# A minibinder against citrate lyase holo-[acyl-carrier protein] synthase

Target, from Companilactobacillus: MVNVFSEGFSQNAEQIKKSKRTRLEEENFLIDEIPENCALVSITMTIPGPIKNNRFLSHTFDVVVKDFLSNYNVVKEILWDITTGPEAFIIIEKDPGVLKEEAIKYESDKPLGAIFDINVFTVEGDSVDPITRKELGVPEKKCMICDNTKKECVTNQTHSDEEFRQFIDKLINDNIDF

Starting binder, 73 residues: SKNLTPEEKKILAKLREKVYEDFSAKNPELFKKYDKAVNFADGIDENPEAKKIWKKFLTGRRKEYKKEAKKVL

The site centred on a helical stretch of the target, running from basic K17, K20 and R21, past nonpolar L24 and F29, to acidic D32. Beside it lay a strand and loop region around D126 and D129. The binder met this surface with three helices.

No assay was run: all structures and binding outcomes here are computational predictions. Each design applied one or more swaps to the current lead, the best binder up to that point, and was compared with it.

## Helix 3 and the target's helical face

A41L+L58V was predicted to diminish binding. In the binder's loop, L41 reached target L24, where alanine had made no steady contact. In helix 3, however, L58 had rested against target L24, E25 and N28, and the shorter valine kept only N28. That lost packing may have outweighed the gain, though the swaps were not tested separately.

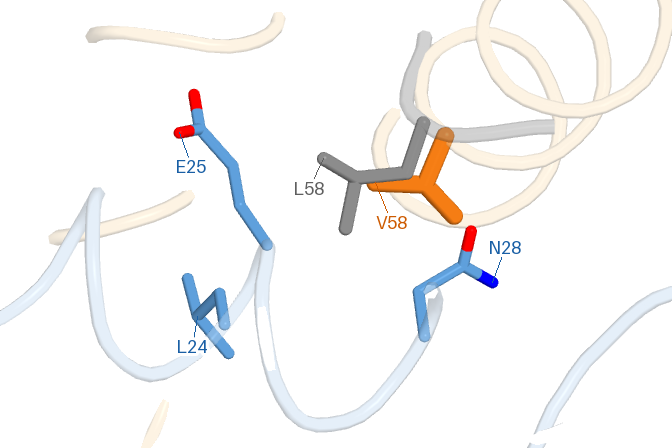
L58V beside target L24, E25 and N28, with the old side chain in gray, the new one in orange and target residues in blue. Dashes in these pictures mark polar contacts in a single prediction; the description keeps to bonds found in a majority of the models.

R62M, also in helix 3, was predicted to diminish binding sharply. The arginine had formed a salt bridge with target D32, hydrogen bonded to N28 and the D126 backbone, and lain against N28 and I31. Methionine cannot replace those polar links, which may be why the model found no reliable placement for this binder.

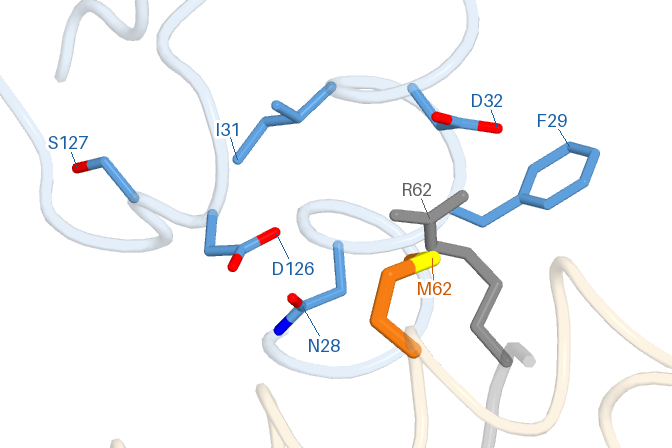
R62M with target N28, F29, I31, D32, D126 and S127.

## Helix 2 and the basic patch

A large drop in predicted binding followed Y34E. The tyrosine had leaned on target R21, and without it the binding mode became uncertain. Although glutamate complements arginine in charge, the position seemed to depend more on a broad ring.

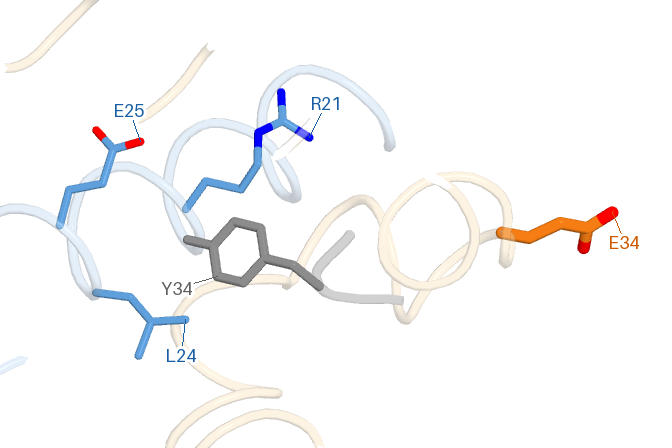
Y34E overlaid on the earlier design's pose, with target R21, L24 and E25.

N39D was predicted to boost binding and became the current lead. The asparagine had only grazed target K17 and K20, whereas aspartate formed a salt bridge with K17. Adding a negative charge with little change in shape apparently suited this lysine-rich patch.

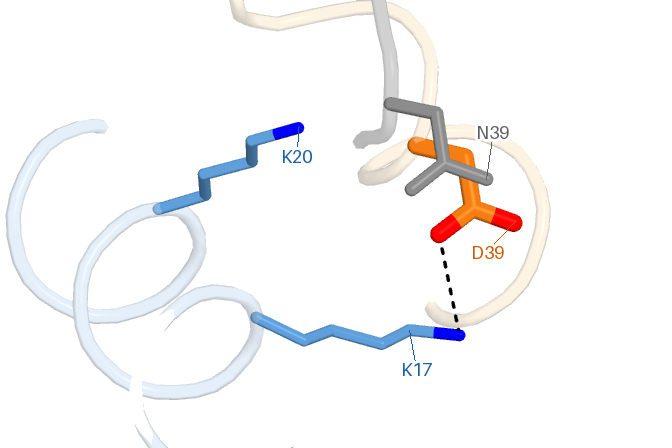
N39D next to target K17 and K20.

## Around target P130 and F29

K51P+Y65F, both in helix 3, boosted predicted binding and was carried forward. Binder K51 had hardly reached target D129 and P130, while proline settled against P130. F65 kept the tyrosine's contact with target F29. Elsewhere, binder Y20 and the A41 backbone gained hydrogen bonds to target R21 and R23, respectively, while binder I44 and D45 let go of target K151. The benefit could not be assigned to either swap.

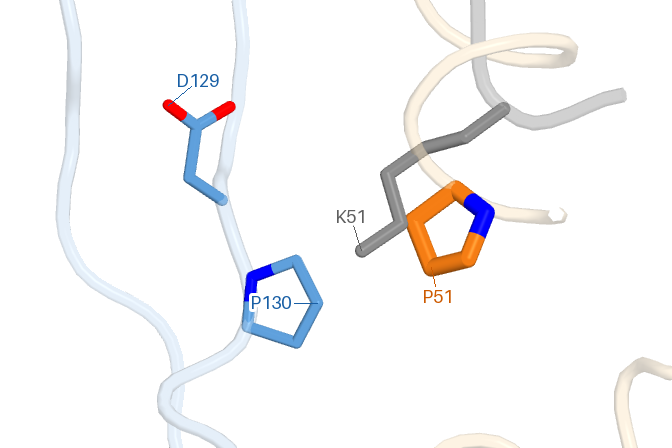
K51P near target D129 and P130.

With R16V, in helix 1, predicted binding diminished greatly. The arginine had paired with target E26 and lain against F29. Short, uncharged valine probably could do neither, and no dependable complex emerged.

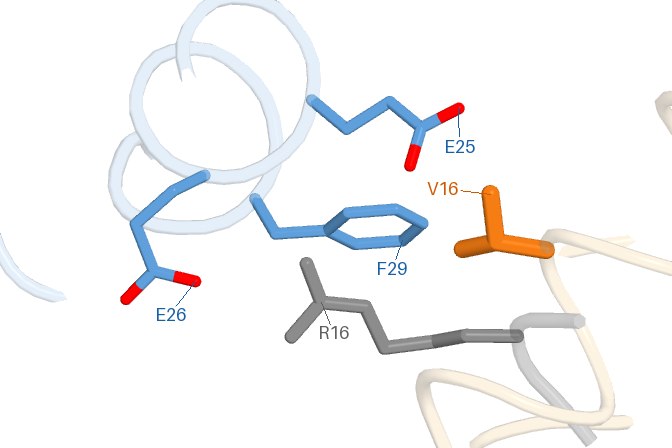
R16V superimposed on the earlier design's pose, with target E25, E26 and F29.

A41V+K55F was predicted to diminish binding severely, leaving the binder's position unresolved. By then, binder A41 sat against target K20 and L24, where a branched side chain might have been crowded. Binder K55 had touched target S127 and formed a salt bridge with D129, which phenylalanine cannot make. Either swap could have been responsible.

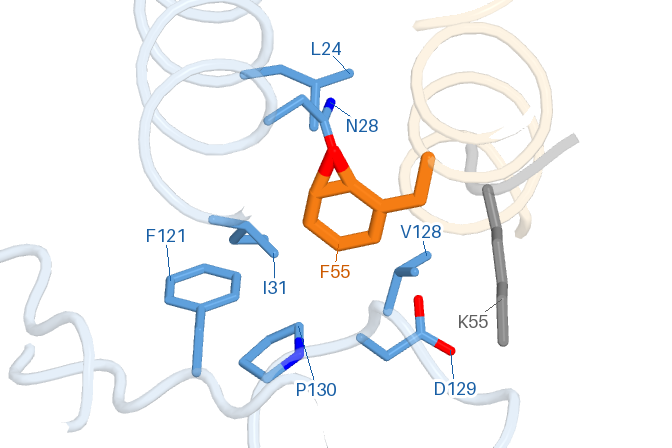
K55F among target L24, N28, I31, F121, V128, D129 and P130.

R16W also greatly diminished predicted binding and gave no trustworthy placement. Tryptophan offered ample surface for target F29 but no charge for E26. Together with the valine result, this suggested that position 16 needed a long, positive side chain.

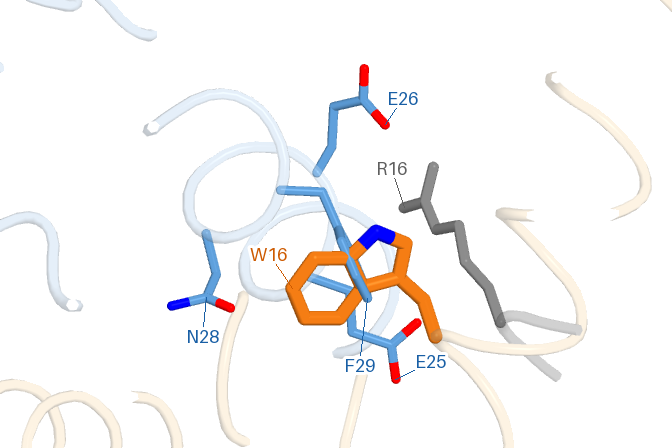
R16W laid over the earlier design's pose, with target E25, E26, N28 and F29.

## The binder's loop and helix 3

For Y34D+A41W+D45Q+F65V, the prediction was greatly diminished binding, with no settled binding mode. The swaps removed the rings that had met target R21 and F29 and put a bulky residue at position 41. They also neutralized binder D45, which had formed salt bridges with target K100 and R133. No single cause could be separated out, although Y34E had already shown a similar result for an acid at position 34.

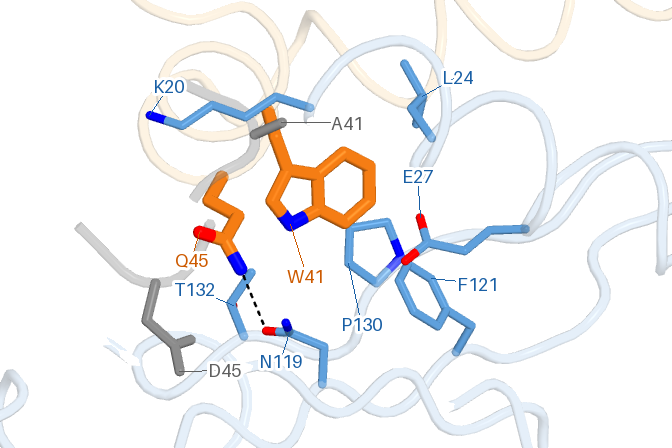
A41W+D45Q with target K20, L24, E27, N119, F121, P130 and T132.

R61F was predicted to boost binding, giving a new lead. Phenylalanine gave up the arginine's salt bridge to target E25 but still packed against E25 and F29. Nearby, binder L58 gained contact with target E25, and binder R62 with target N28 and F29, although a few contacts elsewhere were lost. Nonpolar packing appeared to be worth more here than the charge pair.

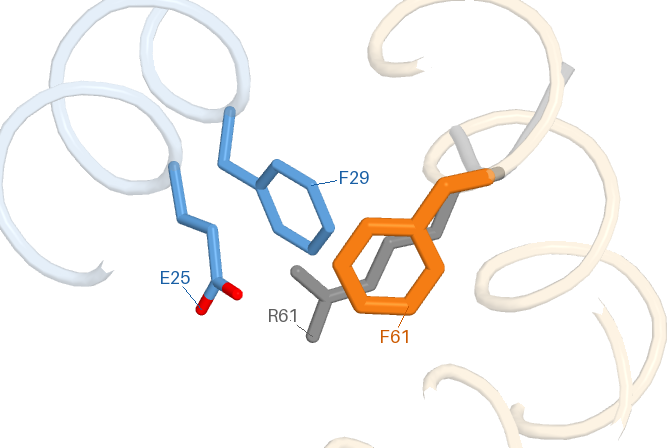
R61F against target E25 and F29.

D45E+T59V+F61M+R62H boosted predicted binding, and all four swaps were kept. Binder E45 held on to target K100 and the R133 backbone, trading the salt bridge with R133 for contact with T132. V59 nestled against target D126 and S127, which threonine had only brushed, and M61 preserved the contacts with target E25 and F29.

Binder H62 touched only target F29, so the arginine's polar links were dispensable in this setting, and their loss could not fully explain the R62M result. Binder R16 also regained its salt bridge with target E26. Which swap drove the improvement remained open.

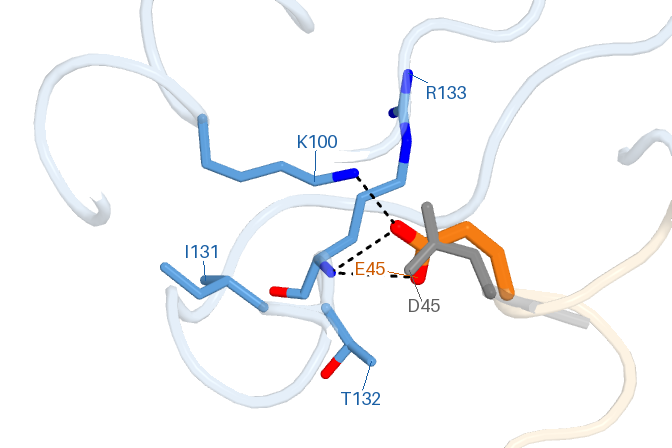
D45E with target K100, I131, T132 and R133.

Reversing one of them, E45D, left predicted binding essentially unchanged, and the current lead stayed. Aspartate formed salt bridges with both target K100 and R133, and the backbone of binder E46 gained a hydrogen bond to target K151. These extra links brought no clear advantage, so either acid seemed to serve.

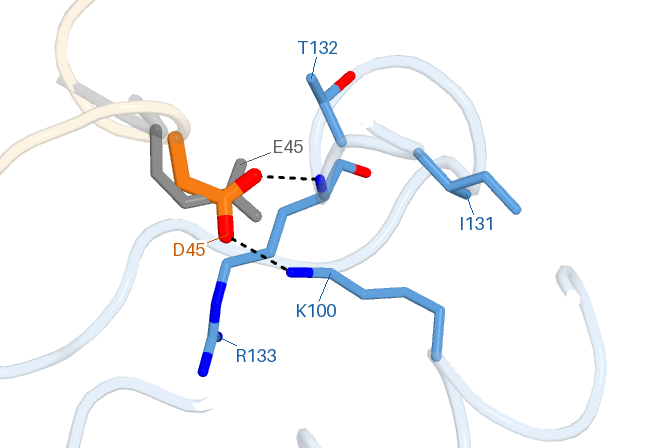
E45D beside target K100, I131, T132 and R133.

L58F was predicted to diminish binding. The ring still met target L24, E25 and N28, but a backbone hydrogen bond with N28 disappeared. Binder R16 and E17 also lost their salt bridges to target E26 and R21, respectively, while other polar contacts formed. The larger side chain may have shifted how the helices sat on the target.

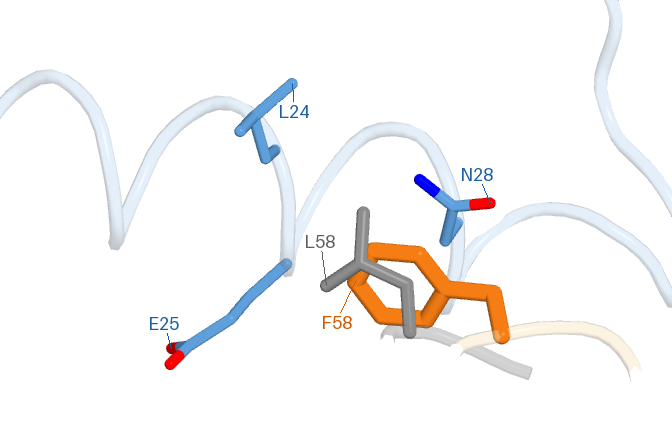
L58F against target L24, E25 and N28.

Predicted binding diminished with P51R+V59A. Binder R51 still touched target P130, while A59 kept target D126 but no longer reached S127. The smaller contact at position 59 or the loss of proline's rigidity could have contributed.

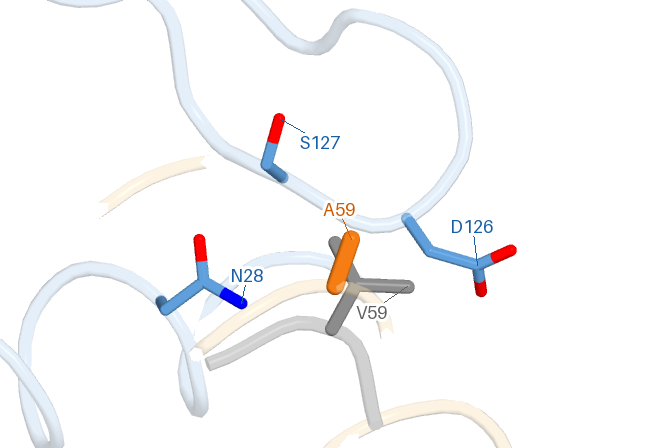
V59A near target N28, D126 and S127.

## The flanking contacts of helices 2 and 1

D35N+E45D made little difference to predicted binding and was not adopted. Binder N35 kept the backbone hydrogen bond with target K17 but lost the salt bridge, while binder D45 again paired with target K100 and R133. Since E45D alone had changed little, the charge at position 35 appeared dispensable, perhaps because binder D39 also engaged K17.

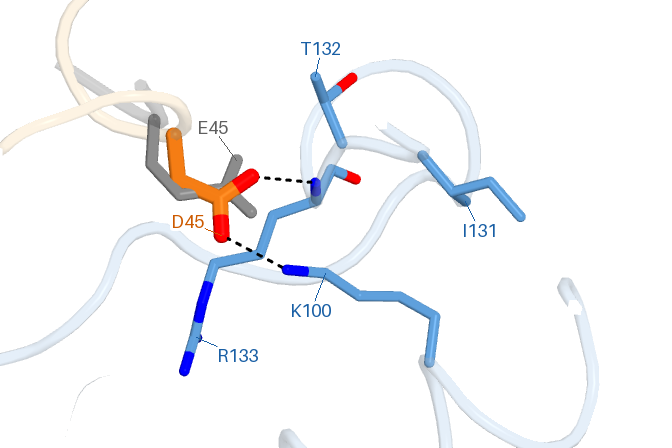
E45D shown with target K100, I131, T132 and R133.

Y20D+K63N was predicted to diminish binding heavily. Binder Y20 had rested on target R21, and the aspartate instead brought a negative charge close to target E25. In helix 3, N63 scarcely reached target D126, the lysine's former salt-bridge partner. Binder R16 and E17 lost contacts too. Repulsion and the broken charge pair were both plausible causes.

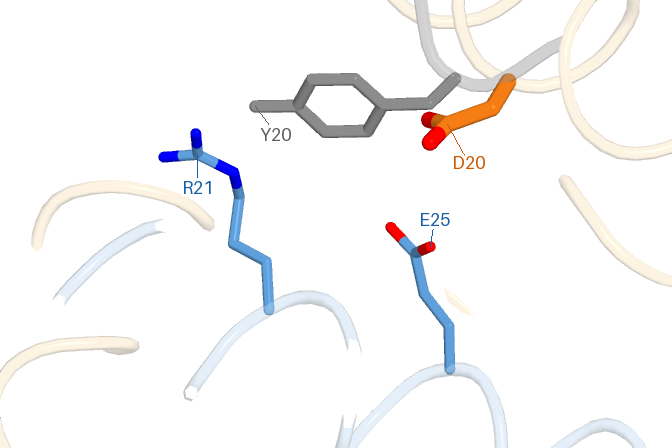
Y20D next to target R21 and E25.

## The interface as a whole

The best design differed from the start by N39D+D45E+K51P+T59V+R61M+R62H+Y65F. It had a confidently modelled interface and was predicted to boost binding greatly over the starting binder.

Final binder: SKNLTPEEKKILAKLREKVYEDFSAKNPELFKKYDKAVDFADGIEENPEAPKIWKKFLVGMHKEFKKEAKKVL

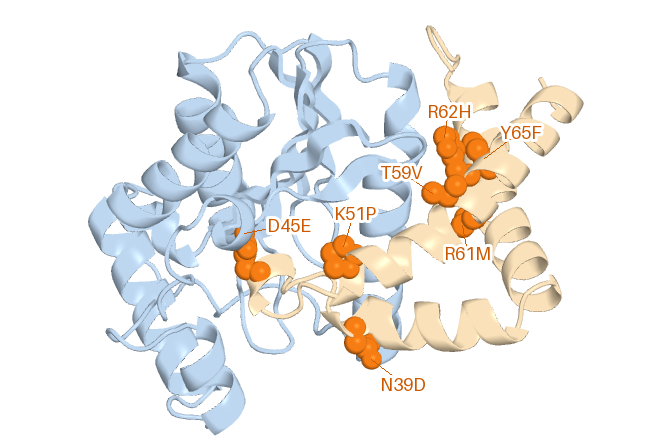
The final complex, with the target in pale blue, the binder in pale orange and side chains that differ from the start as orange spheres.

The predictions favored a largely nonpolar helix 3 face over target L24, E25, N28 and F29. Leucine suited binder position 58 better than phenylalanine, and phenylalanine beat arginine at 61, where methionine also served. Binder W54 and F65 extended this face. P51, V59 and H62 fitted around it, although each arrived alongside other swaps.

Around that core, the predictions favored complementary charges: arginine at binder position 16 for target E26, aspartate at 39 for target K17, and either acid at 45 for target K100 and R133. Binder lysines 55 and 63 paired with target D129 and D126, and were replaced only in combinations that fared poorly.

The clearest swaps to avoid were nonpolar residues at binder position 16, an acid in place of Y34, and methionine at 62. With less certainty, the predictions also argued against an acid at 20, near target E25, and against anything larger than alanine at 41.